User: The target is the flagellar biosynthesis repressor FlbT from Rhodobacterales: MGLRIRLKSGERVILNGCVIRNVGGSRMDIEVENRSDVLRGDEIISKKDACTPVRGIAHAIQHALASRDHREELLPHISSSLNAIEAVLNPVVAPAIEAVRDCINKEDYYGALKSLGPLLAREAQLLRLAAPSGAAPGVAA

The starting minibinder is: MKEKEKEYIYILNELDPPIYKILVIVVEASKNGKKGANLEEIDKLLKEIIKIIAKQKDKELKKEMIKNMKFWLKILIAILKENKKQ

The two are predicted to dock like this:
């Protein structure tokens, strides 16, 4: 039951919370031979991309996945942010919010990140709707 | 996690609650006929937000706080646009 992972030079993967980067000059192929939590490069939210409310939640959960050391600071923030998103976006997002909370309650931060998909999609939709002619003050348009 | 990132998380824990409380008040008012929107509560929450931002002396963190508020406002505008279609 192996999972094959391809990492280009400089690419990262988070494997069971461990952040691994290919520092070599060429692509590497690795196989994870047992059941593991894997986040690949396209699933990892970078800090610069974490500037919207839901992407900020994703980035915070990634940190909670990667390190137990920061969970005391991160979990209250994640909980408060989920409350905010639920309060503002309800009822469309309620099932996704419940899924994320269930995962966090089980300390399944990998599952929580996977469950954020519908919230990320909804946020992107709203931001497109808000921006087409620059209706918001101080935004380009 | 870097120390500035940690500091920003603490800042958001203080900043975001009054922001989203205002959004909830506005969204509920827009759905339910909007009469009786608690303008005193909105004013109180706005004053809290302004105070939190004014206390921040780090220019980069202050810019991030303002950017965060802009995205919340964009979300509010989008929700209000959707509600008007109904």
């Amino acid at each position: 039951m192996g999972l094959r992972i391809r990492l280009k030079s400089g690419e990262r993967v988070i494997l069971n919370g461990c952040v691994i980067r290919n520092v070599g000059g060429s692509r590497m192929d690795i196989e994870v031979e047992n059941r593991s939590d894997v986040l690949r490069g396209d699933e990892i939210i970078s800090k610069k991309d974490a500037c919207t409310p839901v992407r900020g939640i994703a980035h915070a959960i990634q940190h909670a996945l990667a390190s137990r050391d920061h969970r005391e600071e991160l979990l209250p923030h994640i909980s408060s942010s989920l409350n905010a998103i639920e309060a503002v976006l309800n009822p469309v997002v309620a099932p996704a919010i419940e899924a994320v909370r269930d995962c966090i309650n089980k300390e399944d931060y990998y599952g929580a990140l996977k469950s954020l998909g519908p919230l990320l999609a909804r946020e992107a939709q709203l931001l497109r709707l808000a921006a087409p002619s620059g209706a918001a003050p101080g935004v380009a348009a | 996690m870097k120390e500035k990132e940690k500091e920003y998380i603490y800042i958001l824990n203080e900043l975001d609650p009054p922001i989203y409380k205002i959004l909830v008040i506005v969204v509920e008012a827009s759905k339910n006929g909007k009469k009786g929107a608690n303008l005193e509560e909105i004013d109180k929450l706005l004053k809290e937000i302004i105070k939190i931002i004014a206390k921040q002396k780090d220019k980069e963190l202050k810019k991030e706080m303002i950017k965060n508020m802009k995205f919340w406002l964009k979300i509010l505008i989008a929700i209000l646009k959707e509600n008007k279609k109904q």

Where do they meet?

Reply: Binder helix 1 lies along the target's His77 and Ala84, while helix 3 covers target Cys51 to Pro53 and Arg122 to Ala130. Each effect described reflects a model's assessment of the interface, so structures and outcomes are computed, not measured.

User: What do the binder mutations Asn13Val, Lys31Arg and Glu82Ala do?

Reply: They are predicted to diminish binding sharply, leaving no reliable pose. Valine cannot keep Asn13's hydrogen bond to target His77, nor alanine Glu82's salt bridge to target Arg122. Either loss could matter.

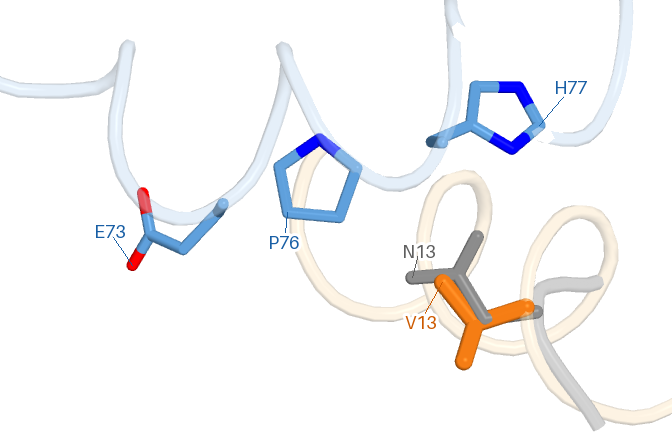
Asn13Val overlaid on the parent's pose near target Glu73, Pro76 and His77, with the old side chain gray, the new orange and target residues blue. The close-ups each come from a single predicted structure, whose polar contacts are dashed; only those that persist from model to model count as bonds in the text.

User: How about Tyr10Arg with Leu12Phe?

Reply: This design scores far below the parent and cannot be placed confidently. Tyr10 and Leu12 originally rest against target Glu73 and His77, so the replacements may fit poorly there.

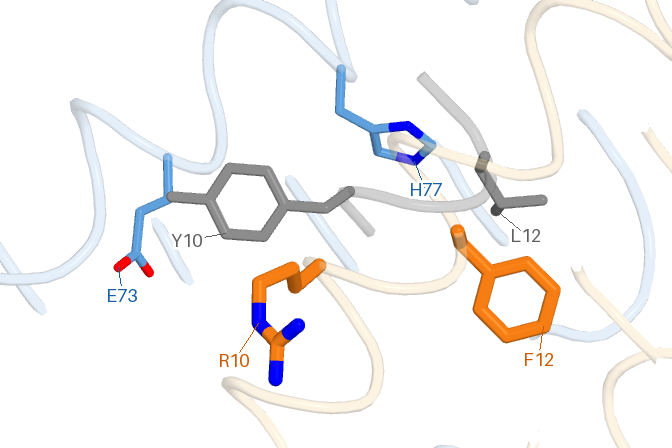
Tyr10Arg and Leu12Phe near target Glu73 and His77.

User: And Lys67Arg with Phe71Trp, in helix 3?

Reply: The calculation favors them, making this the new parent. Trp71 meets target Cys51, Thr52 and Leu127 as phenylalanine does, and Arg67 has no lasting contact. The larger ring may cover more surface, but neither mutation is tested alone.

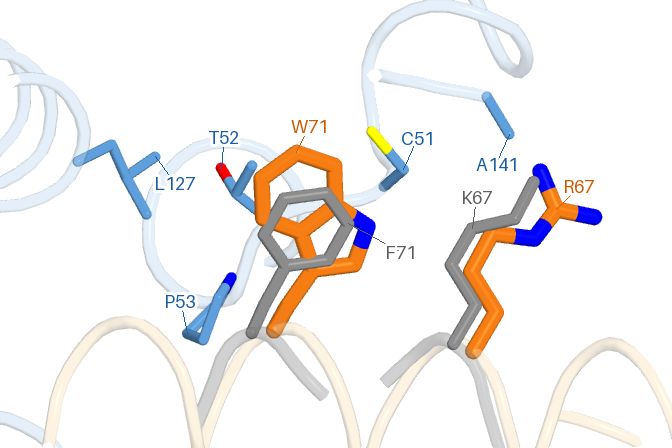
Phe71Trp and Lys67Arg near target Cys51, Thr52, Pro53 and Leu127.

User: What about Lys31Arg with Leu73Val?

Reply: The design ranks lower. Arg31 gains hydrogen bonds to the target backbone at Ala87 and Val88, but binder Met1 and Asn13 lose theirs, perhaps offsetting that. Binder position 73 stays off the interface.

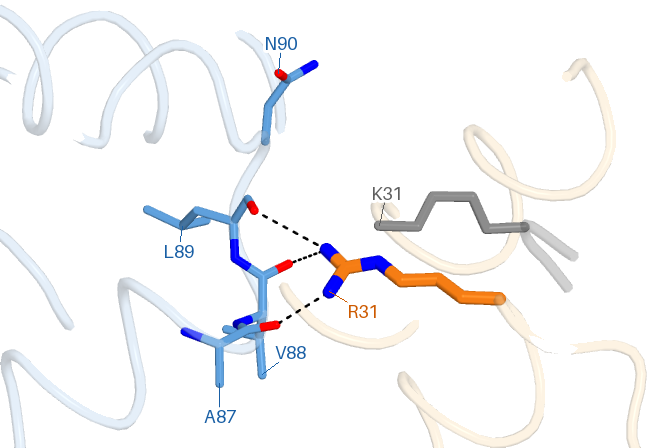
Lys31Arg near target Ala87, Val88 and Asn90.

User: Suppose we make Ala78Phe, Ile79Leu and Glu82Thr?

Reply: These are predicted to be very harmful, and the pose becomes uncertain. Phenylalanine may crowd target Leu126 and Ala130, where Ala78 sits, and threonine lacks the charge to pair with target Arg122.

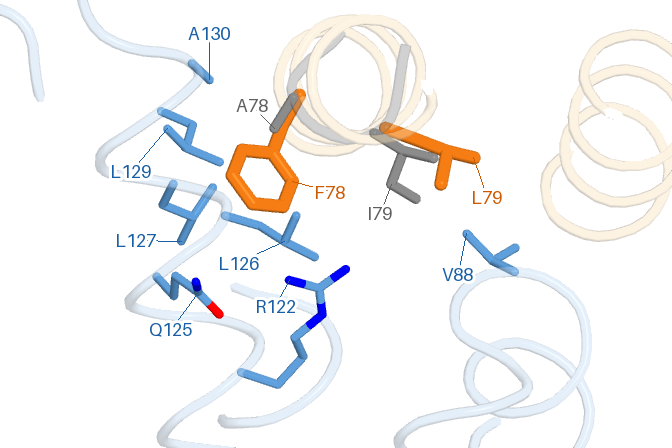
Ala78Phe and Ile79Leu overlaid on the parent's pose near target Val88, Leu126 and Ala130.

User: What comes of Asn13Ile with Ile79Val?

Reply: They are predicted to boost binding and are carried forward. Ile13 trades a hydrogen bond with target His77 for packing against it and Glu73, while the shorter Val79 keeps target Val88 and Leu126 but leaves Leu89. Binder Tyr10 also gains a hydrogen bond to Glu73. Position 13 apparently need not be polar.

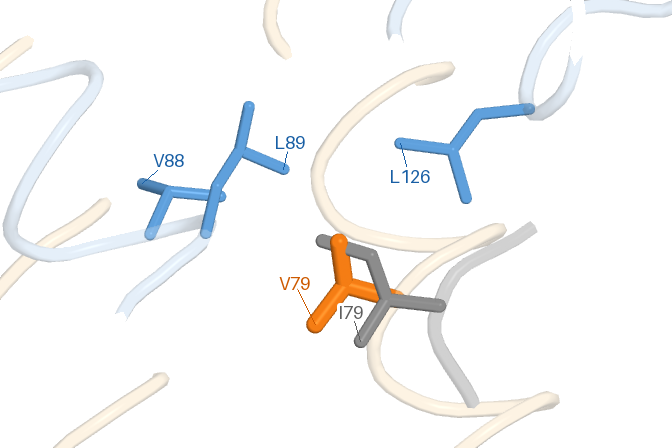
Ile79Val near target Val88, Leu89 and Leu126.

User: And Glu64Asp, Leu76Lys and Glu82Gln?

Reply: The calculation strongly disfavors them and finds no dependable pose. Shortening Glu64 may weaken its salt bridge to target Lys47, and Lys76 puts charge in a formerly hydrophobic spot. This is also another collapse with Glu82 neutralized, suggesting its pairing with target Arg122 matters.

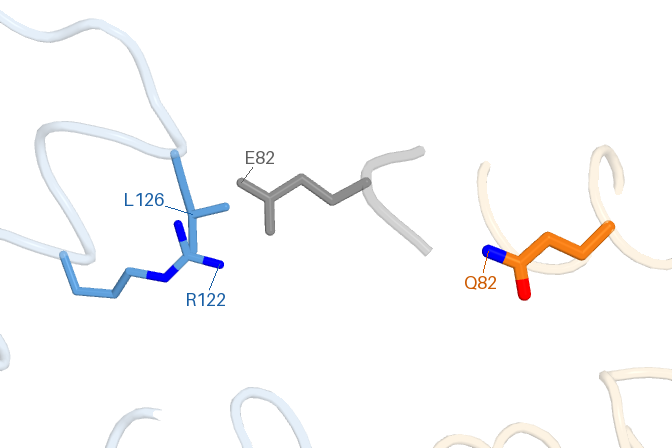
Glu82Gln overlaid on the parent's pose near target Arg122 and Leu126.

User: How do Asp16Thr and Tyr20Asn fare?

Reply: They score far below the parent. Thr16 still touches target His77. Asn20 keeps target Ala84 but replaces tyrosine's hydrogen bond to Ser81 with one to Ser80. Binder Glu64 also loses its salt bridge, so the cause is unclear.

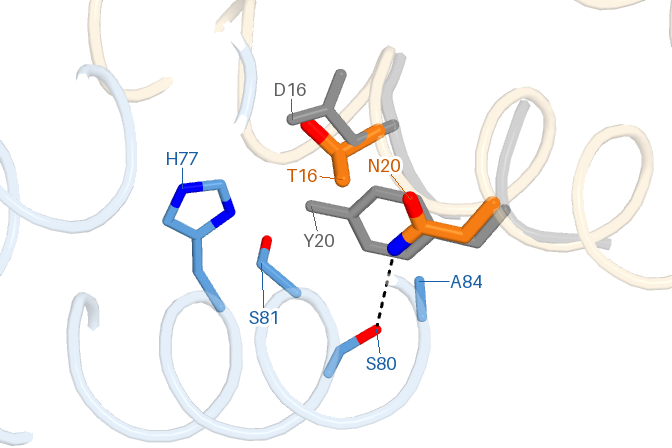
Tyr20Asn and Asp16Thr near target His77, Ser80, Ser81 and Ala84.

User: What if Tyr20Asn comes with Glu64Ile and Trp71Asn?

Reply: That design ranks higher and becomes the parent. Ile64 exchanges a salt bridge for packing on target Lys47, Lys48 and Cys51. Asn71 hydrogen-bonds to the Cys51 backbone, as does binder Tyr8 to target Ala50's, so this loop seems to welcome polar partners. Asn20, touching only target Ala84, is tolerated here, casting suspicion on Asp16Thr in the previous design.

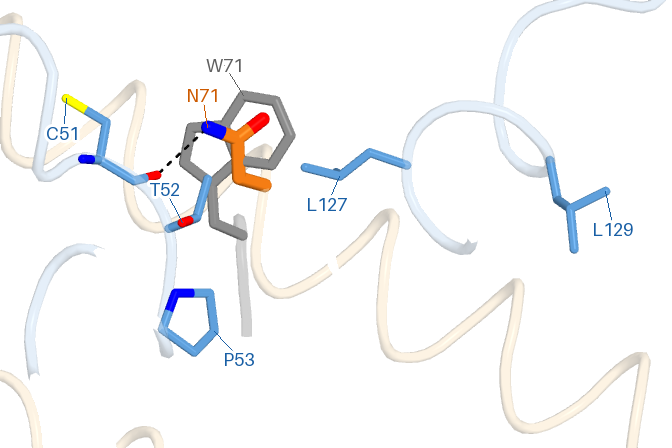
Trp71Asn near target Cys51, Thr52 and Leu127.

User: What about Tyr8Gln, Ile9Met and Asp16Thr?

Reply: A large drop in binding is predicted. Gln8 hydrogen-bonds to target Lys47 but gives up Ala50, and Met9 loses target Ala60. Thr16 keeps target His77, yet both designs containing it fall steeply, possibly because histidine prefers an acidic neighbor.

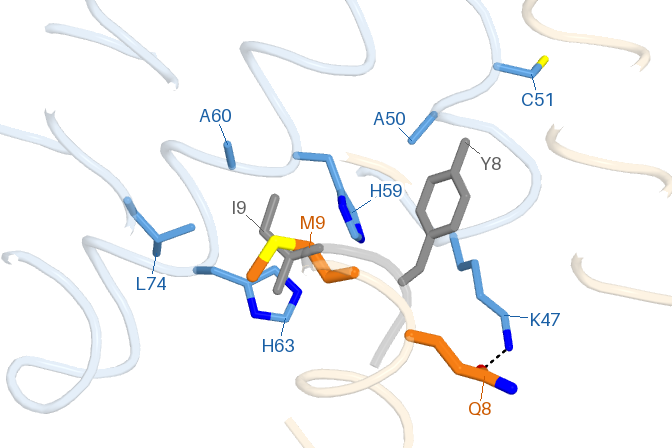
Tyr8Gln and Ile9Met near target Lys47, Ala50, His59, Ala60 and His63.

User: And Lys4Leu with Lys74Glu?

Reply: The pair is disfavored by the calculation. Leu4 gains a backbone hydrogen bond to target His63, but Glu74 keeps only target Ala130, losing Leu127. Glutamate may suit that nonpolar patch less than lysine's long hydrocarbon stem.

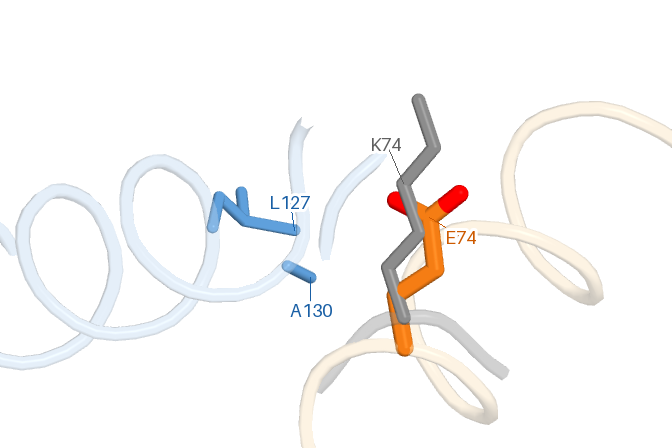
Lys74Glu near target Leu127 and Ala130.

User: How does Tyr10Arg do with Trp72Thr?

Reply: It scores below the parent. Thr72 preserves the contact with target Pro53, whereas Arg10 loses tyrosine's packing and hydrogen bonds at target His70 and Glu73. That makes position 10 the likelier cause.

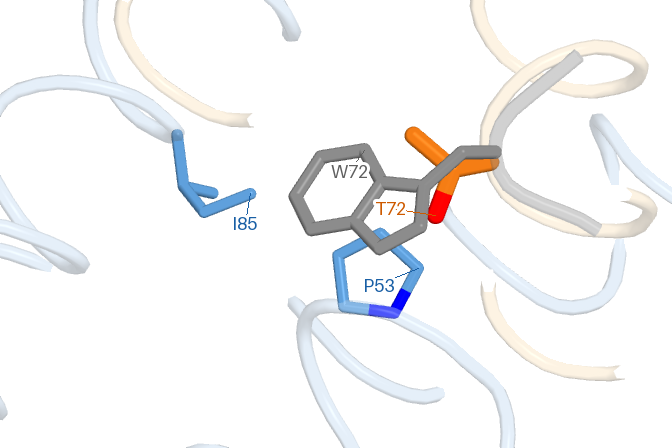
Trp72Thr near target Pro53 and Ile85.

User: Then Glu7His, Asn71Ile and Trp72Met?

Reply: These are predicted to be harmful. Ile71 cannot form asparagine's hydrogen bond to target Cys51 and loses Leu127, Met72 leaves target Pro53, and His7 makes no lasting contact. Helix 3 seems to loosen its hold on the loop.

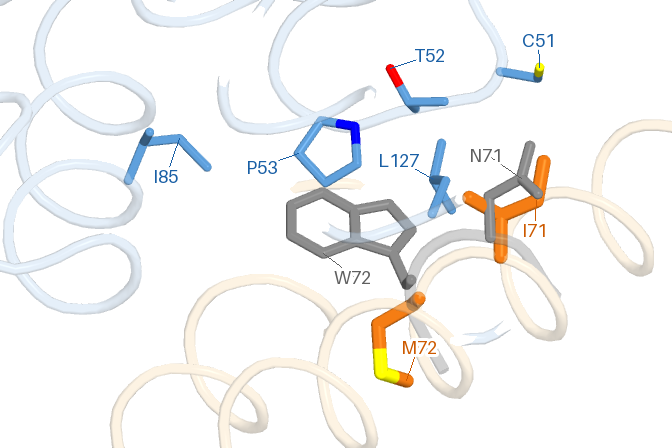
Asn71Ile and Trp72Met near target Cys51, Thr52, Pro53 and Leu127.

User: What about Leu23Met, Asn68His and Trp72Thr?

Reply: Together they are predicted to be helpful, and this design becomes the parent. His68 extends asparagine's contact with target Cys51 to Thr52 and Pro53. Leu23 only grazes target Val88, but Met23 reaches Pro53, which Thr72 also touches. The smaller threonine may leave its neighbors room to surround the proline.

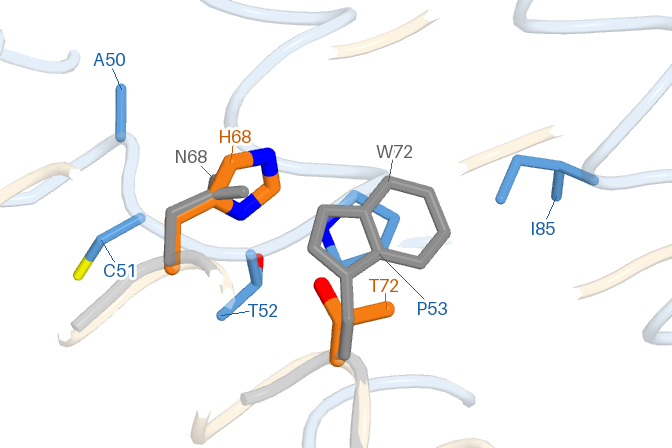
Asn68His and Trp72Thr near target Cys51, Thr52 and Pro53.

User: And Lys4Glu, Glu7Phe and Ile9Tyr?

Reply: This combination ranks lower. Glu4 reaches target His63, and Phe7 target Lys47 and His59, but Tyr9 abandons isoleucine's place among target His59, Ala60, His63 and Leu74. Its ring is probably too bulky. Binder Tyr8 also loses target Lys47 and Ala50.

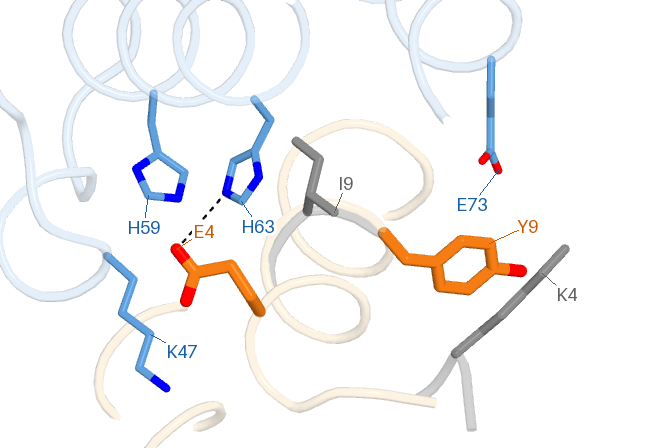
Ile9Tyr and Lys4Glu, with the parent overlaid on the new pose, near target His59, His63 and Glu73.

User: What do the binder's Lys47Asp and Lys74Ala do?

Reply: They are predicted to be harmless, with about the same score, and the parent stays. Binder position 47, in helix 2, is off the interface. Ala74 only brushes target Leu127 and Ala130, so lysine's packing there appears dispensable. The earlier drop with Lys74Glu may instead reflect its negative charge, or Lys4Leu.

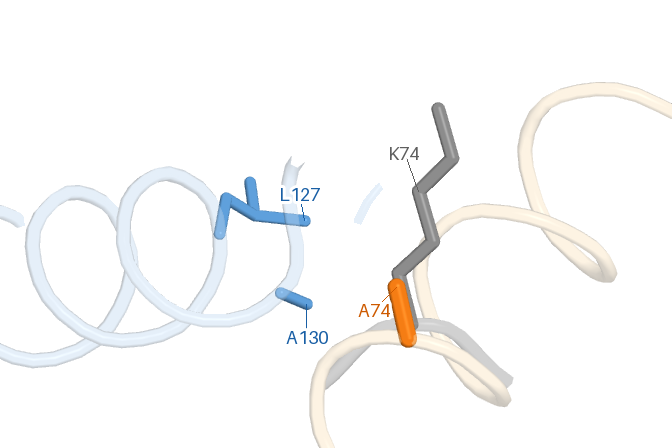
Lys74Ala near target Leu127 and Ala130.

User: How about Ile9Asp with Val24Gly?

Reply: They are predicted to diminish binding. Asp9 hydrogen-bonds to target His63 but loses His59 and Ala60, while Gly24 gives up valine's contacts with target Ala84 and Ala87. Both remove nonpolar surface, and glycine may also destabilize the helix.

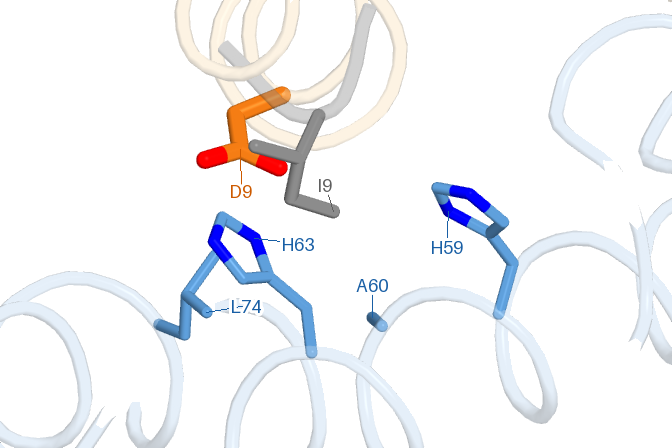
Ile9Asp near target His59, Ala60, His63 and Leu74.

User: Which design is best overall, and what does this target want?

Reply: The design that adds Leu23Met, Asn68His and Trp72Thr ranks highest, far above the start, with a confidently predicted interface: MKEKEKEYIYILIELDPPINKIMVIVVEASKNGKKGANLEEIDKLLKEIIKIIAKQKDKELKKIMIRHMKNTLKILIAVLKENKKQ

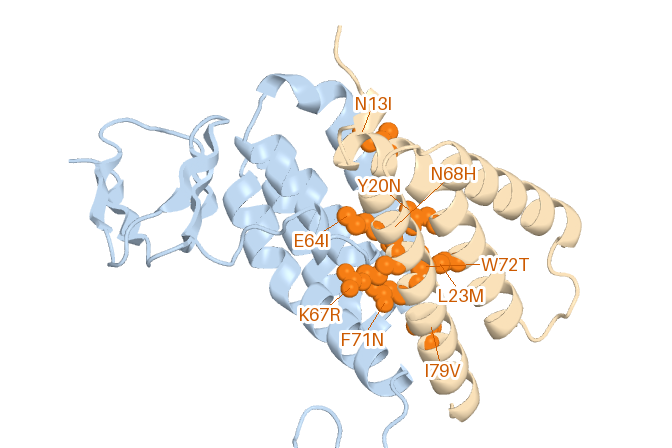
The final complex, with the target pale blue, the binder pale orange and side chains that differ from the start as orange spheres.

Since mutations come in groups, individual preferences are inferences. On binder helix 1, the predictions favor Tyr8 at target Ala50, a compact hydrophobic Ile9 between target His59 and Leu74, and Tyr10 hydrogen-bonding to target His70 and Glu73. Ile13 and an acidic Asp16 suit target His77, and Val24 suits target Ala84 and Ala87.

On helix 3, they favor nonpolar Ile64 against target Lys47 and Cys51, and Asn71 bonded to the Cys51 backbone. Binder Met23, His68, Thr72 and Ile75 surround target Pro53, the small Ala78 and Val79 meet target Leu126, and Glu82 pairs with target Arg122.

The predictions argue against neutralizing Glu82, replacing Ile9, or putting arginine at 10 or threonine at 16. A new hydrogen bond is no guarantee of a gain when existing contacts are lost.